User: The target is an HPt domain-containing protein from Eubacteriales, possibly just one domain of it. Where does this 67-residue minibinder sit on it?

Target sequence: MTIQECYEKMGGNFEEVIRRLRKEDFVKKFLVKFPDDPSYGELVESMDKGDVEVGFRAAHTLKGVCQNLGLERLFKSSNEVTEALRSGDKDKASTYMPQVKEDYKVTVDAINEFINNGE

Starting binder: MRSRERELVRQQLREFIRYLAEQGHYAEARFAYWFLEEVESDPDEDDDEAVESFSEFIDIISEQLRQ

Here is the predicted structure of the unmutated complex.
Amino acid sequence: MTIQECYEKMGGNFEEVIRRLRKEDFVKKFLVKFPDDPSYGELVESMDKGDVEVGFRAAHTLKGVCQNLGLERLFKSSNEVTEALRSGDKDKASTYMPQVKEDYKVTVDAINEFINNGE
Amino acid sequence: MRSRERELVRQQLREFIRYLAEQGHYAEARFAYWFLEEVESDPDEDDDEAVESFSEFIDIISEQLRQ
């Protein structure tokens, strides 16, 4: 599996991440670290507890990481949660959480396939 | 190049991570932390490569912060 195929599977923007990180070597090094980022777990946990402040910080960090890595699909869903939590609307944020969870799974599954079968 | 230079790069990265987090740049701080892990885990990278990679990484993050 190539890095480009990985980005296609996860709905990412490979051209954008190359512009941001300049070289494929940096893209590969940082992408494989994404499953280790605690922001998604922190977001899910804080939403379960109704902790809007912690949830906002976690969602904002996840969104920023996704933007920097060109994870466009997960960026879009995490951005919706981020903006809802910025305004203090935890009910609205909760309506986006199923999409965030699906997008996170798609993303991590593609990255893990790349780790196991990547060039 | 010498192991002192690699240690200086690691020290500067740790300070940079702290600075980014204090400024609320948590995504960038996460990237700096991941870069530090790569510096610590790559025994085959020589000191010249580490310094050059560090300089390039700093330029990338600085550009992202300017947006």

Advisor: The site is mostly helical. Target Leu21, Phe26, Phe30 and Val65 form a hydrophobic patch, bordered by charged residues such as Arg22, Lys33 and Asp37. The binder covers it with helices 2 and 3. Every structure and outcome here reflects a computational prediction of the interface rather than an experiment. Each design is compared with the parent sequence, meaning the best binder so far.

User: What happens with methionine in place of Trp34?

Advisor: Computed binding drops sharply, and the edit is discarded. From helix 2, the tryptophan lies against target Phe30, Lys33, Phe34, Asp37 and Val65. With methionine, the binder cannot be placed reliably. A slim, flexible chain probably cannot fill the space of the broad indole ring.

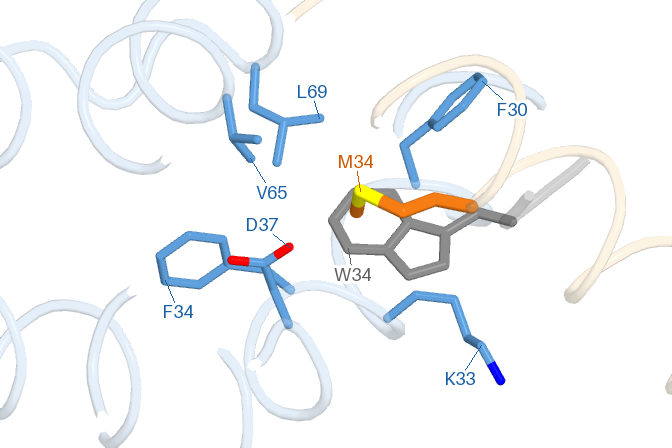
Methionine in place of binder Trp34, with the old side chain gray, the new one orange, and target residues including Phe30, Phe34 and Val65 blue. These views use one predicted model apiece and draw its polar contacts as dashes; the description keeps to bonds found in a majority of the models.

User: And leucine in place of Glu28?

Advisor: The design ranks about the same, so the parent sequence stays. Either side chain at this helix 2 position only grazes target Asn68, which seems to leave leucine little to bury itself against.

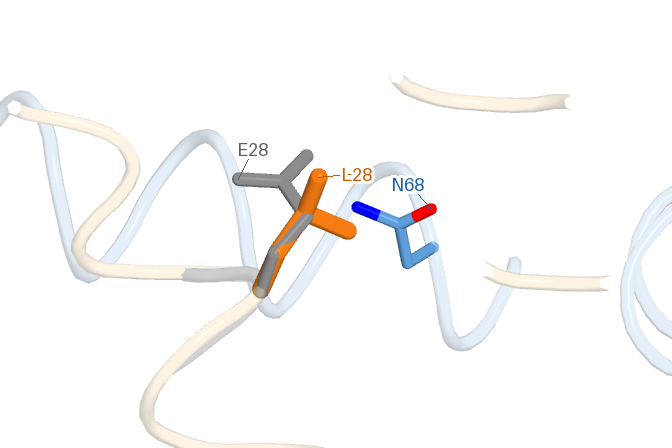
Leucine in place of binder Glu28, beside target Asn68.

User: What about methionine in place of Phe35?

Advisor: Computed binding holds steady, and Phe35 remains. Both residues reach from helix 2 to target Phe26 and Phe30, suggesting that a flexible hydrophobic chain can stand in for the ring here.

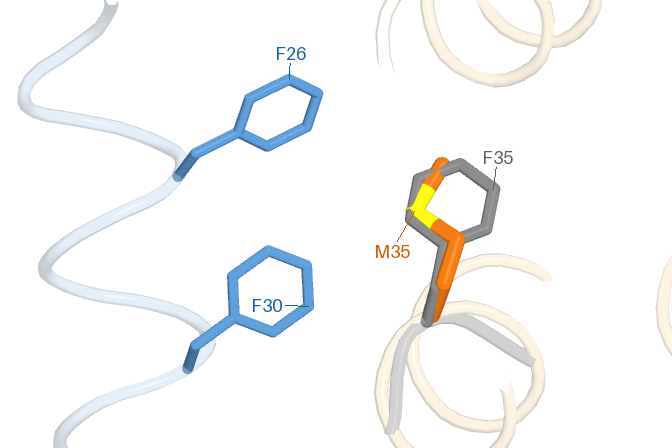
Methionine in place of binder Phe35, with target Phe26 and Phe30.

User: Suppose a design has asparagine in place of Arg30 and isoleucine in place of Glu38?

Advisor: The pair is predicted to destabilize the complex greatly and is not kept. In the parent's helix 2, Arg30 forms a salt bridge with target Asp37 and rests against Pro38 and Val65, while binder Glu38 meets target Lys29 and pairs with Lys33. The edited binder has no dependable predicted placement. Removing both charges may be the cause, but this design cannot separate the edits.

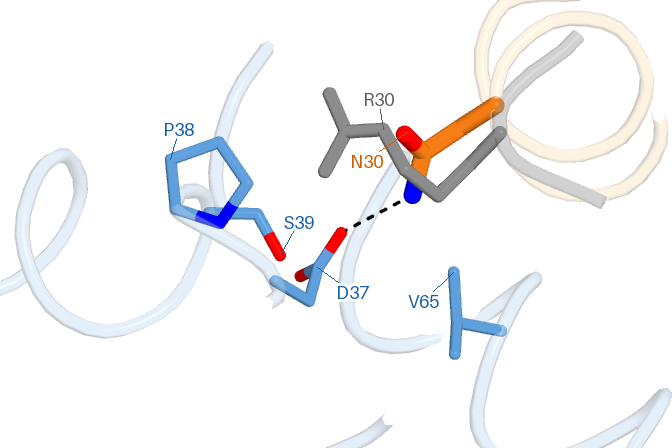
Asparagine in place of binder Arg30, near target Asp37, Pro38 and Val65.

User: How about leucine in place of Phe31, together with leucine in place of Gln64?

Advisor: This design ranks better and becomes the parent sequence. On helix 2, Phe31 touches target Leu21, Phe30, Val65, Asn68 and Leu69, of which the smaller leucine keeps Phe30 and Asn68. On helix 3, Gln64 only skims target Arg20, Leu21 and Asn68, whereas leucine settles against Arg20 and Asn68. Binder Glu28 also gains a hydrogen bond to target Asn68. The helices may seat more comfortably, though neither edit can take the credit alone.

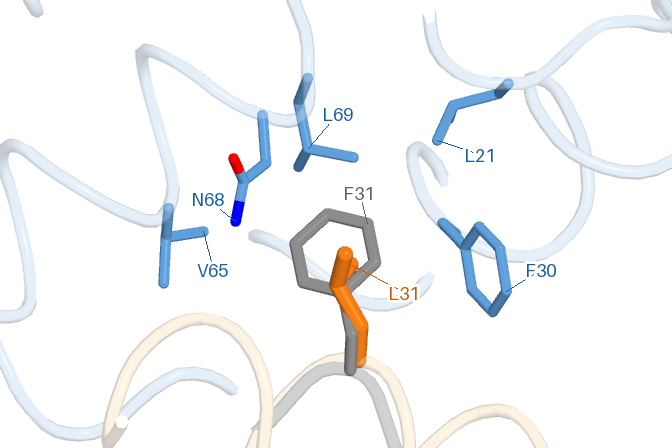
Leucine in place of binder Phe31, among target Leu21, Phe30, Val65, Asn68 and Leu69.

User: What does glutamate in place of Ser41 do?

Advisor: Expected affinity is essentially unchanged, so the serine stays. It sits on helix 2 without a lasting target contact, and glutamate merely brushes target Lys33, apparently too loosely for the opposite charges to matter.

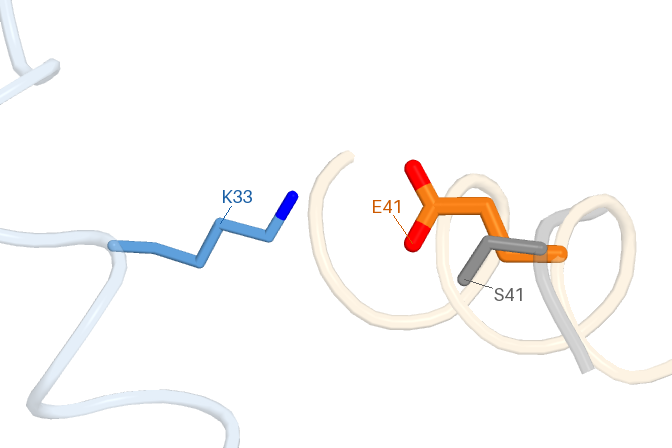
Glutamate in place of binder Ser41, near target Lys33.

User: And isoleucine in place of Glu38, by itself?

Advisor: It is predicted to boost binding, and it joins the two leucines in the parent sequence. Going into this edit, Glu38 leans on target Lys29 but no longer has its salt bridge to Lys33. Isoleucine keeps the Lys29 contact and adds target Phe30. Its branched hydrocarbon probably suits both the lysine's nonpolar stem and the aromatic ring, extending the hydrophobic interface.

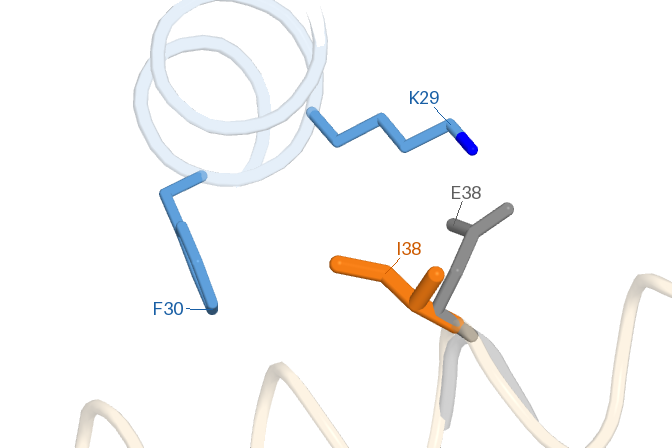
Isoleucine in place of binder Glu38, with target Lys29 and Phe30.

User: What about leucine in place of Glu7, plus asparagine in place of Arg30?

Advisor: The design ranks far worse, and neither edit carries forward. Position 7, on helix 1, has no stable target contact either way. Asn30 makes a hydrogen bond to target Asp37 but gives up arginine's salt bridge and its packing with target Asp37, Pro38 and Val65. That loss is the likelier cause, although an effect of Leu7 on the binder's fold cannot be excluded.

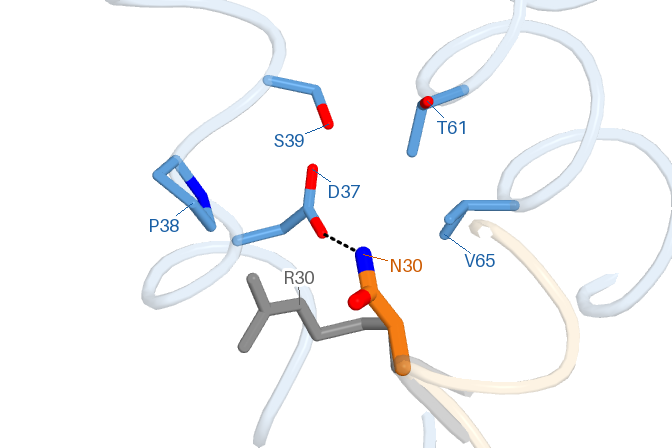
Asparagine in place of binder Arg30, with target Asp37, Pro38, Thr61 and Val65.

User: How does phenylalanine in place of Tyr26 fare?

Advisor: Computed binding hardly moves, and the parent sequence stands. This helix 2 tyrosine lies against target Arg57 and Thr61; without the hydroxyl, only Thr61 remains. The salt bridge from binder Glu63 to target Arg22 also disappears, so neither lost contact looks essential.

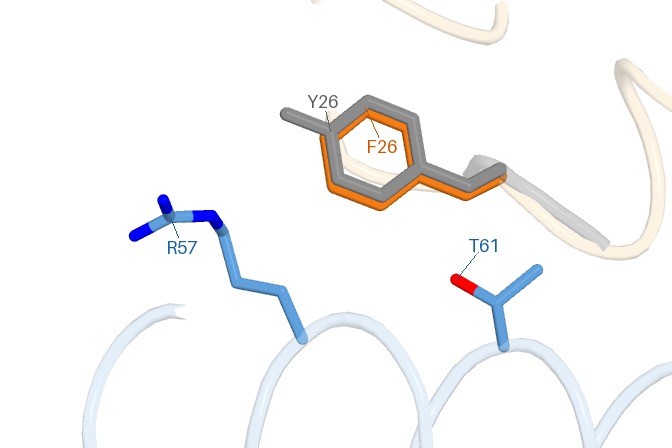
Phenylalanine in place of binder Tyr26, beside target Arg57 and Thr61.

User: What follows from serine in place of Ala27 and valine in place of Leu31?

Advisor: Together they are expected to reduce affinity substantially, so both are dropped. Serine sits against target Gly64 and Val65 as alanine does, and valine retains leucine's contact with target Phe30. Binder Glu28 loses its hydrogen bond to target Asn68, but the contacts otherwise explain little. Burying a hydroxyl may be costly, or beta-branched valine may suit helix 2 poorly; the design does not distinguish these.

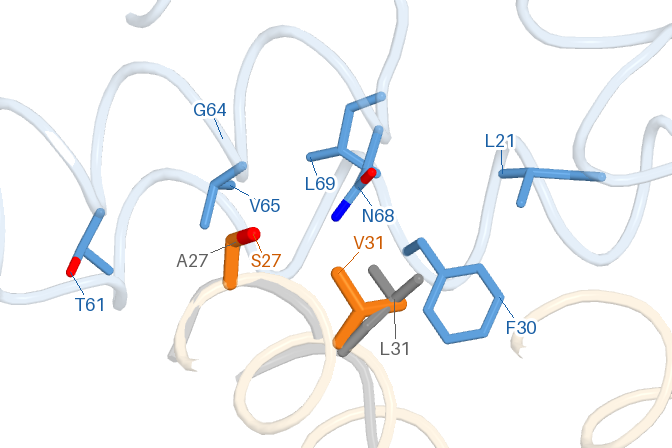
Serine in place of binder Ala27 and valine in place of binder Leu31, near target Phe30, Gly64, Val65 and Asn68.

User: And glutamine in place of Phe57, with tyrosine in place of Gln67?

Advisor: Computed binding goes down steeply, and the parent sequence is retained. Phe57, on helix 3, presses against target Phe30, which glutamine scarcely reaches. Gln67, in the terminal loop, has a hydrogen bond to target Arg20, while tyrosine makes only glancing contact. Packing is also lost between binder Arg30 and target Asp37, and between binder Ile38 and target Phe30. A polar group beside the hydrophobic patch could unsettle the interface, but either edit may contribute.

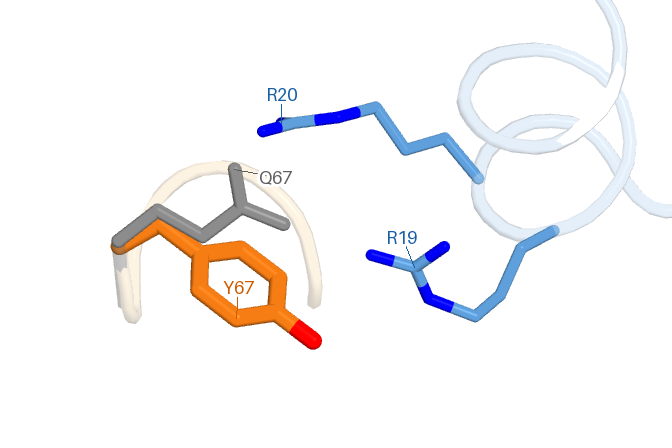
Tyrosine in place of binder Gln67, with target Arg19 and Arg20.

User: What about tyrosine in place of Arg30?

Advisor: It is predicted to diminish binding, so arginine stays. The ring keeps target Pro38 and picks up Thr61, but loses Val65 and the salt bridge to Asp37. This single edit suggests that bulk cannot substitute for a long, positively charged side chain facing the aspartate.

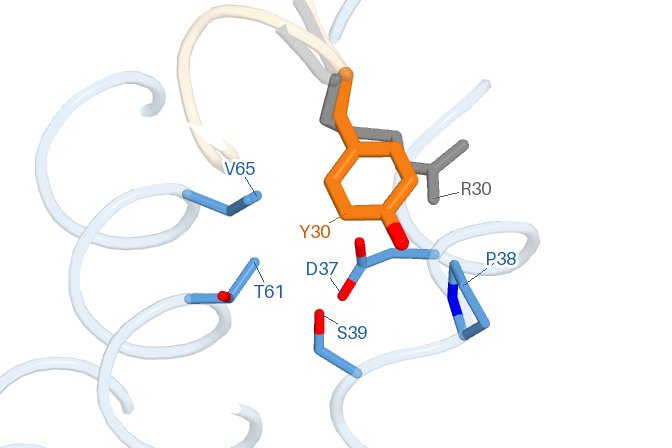
Tyrosine in place of binder Arg30, near target Asp37, Pro38, Thr61 and Val65.

User: What happens with lysine in place of Tyr33?

Advisor: The design ranks level with the parent sequence and is not adopted. Although position 33 is on helix 2, neither side chain engages the target consistently. Binder Leu31 slips away from target Phe30 without evident cost.

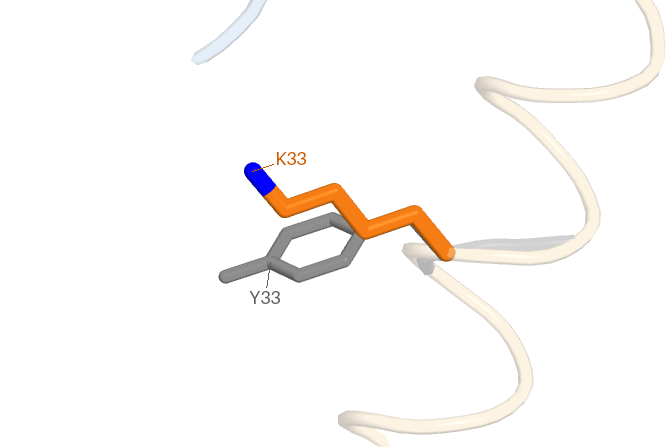
Lysine in place of binder Tyr33, with no target residue close enough to be drawn.

User: And isoleucine in place of Glu56?

Advisor: Predicted stability of the complex is much the same, so Glu56 remains. From helix 3, it pairs with target Lys23 and lies against Phe26. Isoleucine keeps only the Phe26 contact, and binder Arg30 loses its packing with target Asp37. The Lys23 salt bridge appears dispensable, perhaps because water competes for charges at the edge of the site.

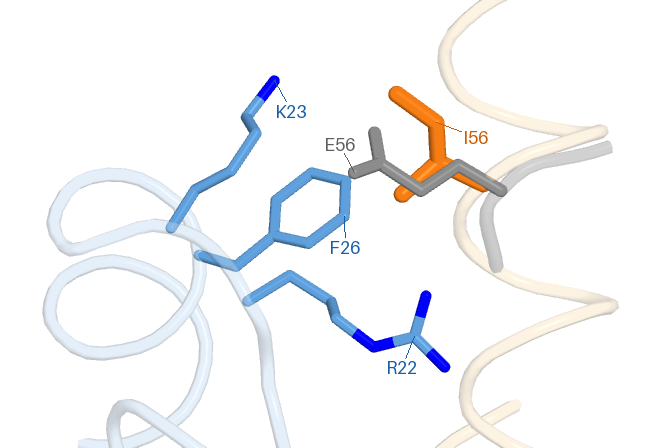
Isoleucine in place of binder Glu56, with target Arg22, Lys23 and Phe26.

User: How about histidine in place of Tyr26?

Advisor: Expected affinity stays about where it is, and the edit is not taken up. The smaller ring loses target Arg57 and only skims Thr61, which implies that close packing here adds little.

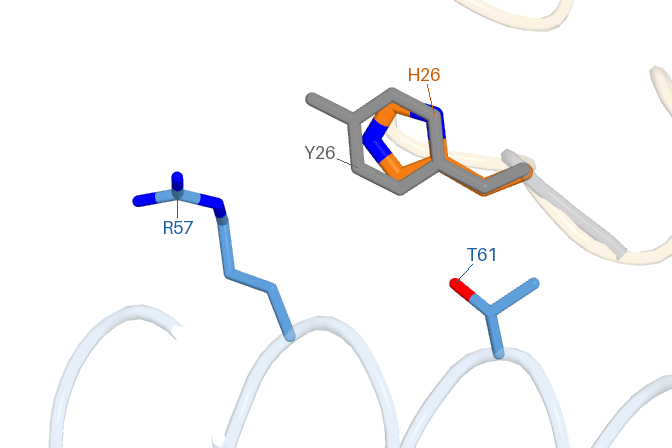
Histidine in place of binder Tyr26, near target Arg57 and Thr61.

User: And asparagine in place of Tyr26?

Advisor: The ranking is about even, leaving tyrosine in the parent sequence. Asparagine contacts target Thr61 but not Arg57, and binder Leu31 loses touch with target Phe30. Position 26 apparently does not need a ring at all.

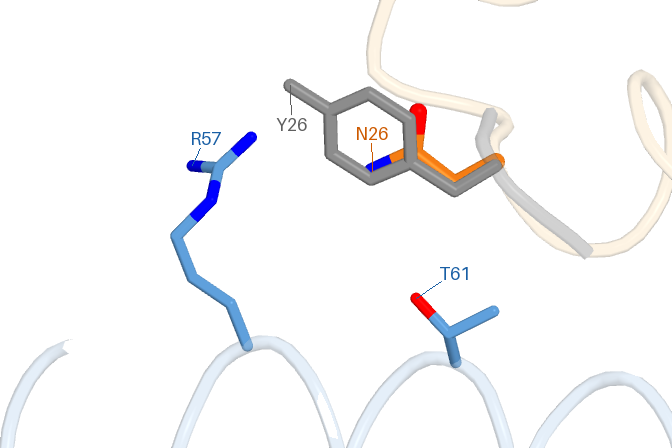
Asparagine in place of binder Tyr26, with target Arg57 and Thr61.

User: Which design comes out best overall?

Advisor: The one with leucine in place of Phe31, isoleucine in place of Glu38 and leucine in place of Gln64. It ranks far better than the starting binder, and its interface is predicted with confidence.

Its sequence is: MRSRERELVRQQLREFIRYLAEQGHYAEARLAYWFLEIVESDPDEDDDEAVESFSEFIDIISELLRQ

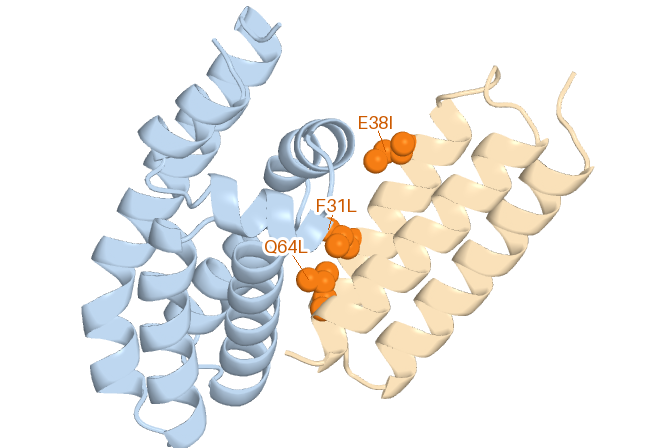
The whole final complex, with the target pale blue, the binder pale orange, and side chains that differ from the start as orange spheres.

User: So what does this target want from a binder?

Advisor: The predictions favor hydrophobic cover around target Phe26, Phe30 and Val65, with a positive charge facing target Asp37. On the binder, the clearest cases are the large ring of Trp34, the long, charged Arg30, and nonpolar isoleucine at 38. Position 35 accepts phenylalanine or methionine, and leucines at 31 and 64 are favored as a pair. Small Ala27, aromatic Phe57 and hydrogen-bonding Gln67 are worth retaining, though the evidence comes from combined edits. Ile60 also covers the patch but is untested.

The predictions argue against methionine at binder position 34 and against trading Arg30 for a neutral residue. They also disfavor serine at 27 with valine at 31, and glutamine at 57 with tyrosine at 67. Binder positions 26, 33, 41 and 56 tolerate the replacements tried without gaining from them. So does position 28 in the starting binder, although its glutamate hydrogen-bonds to target Asn68 in the final design.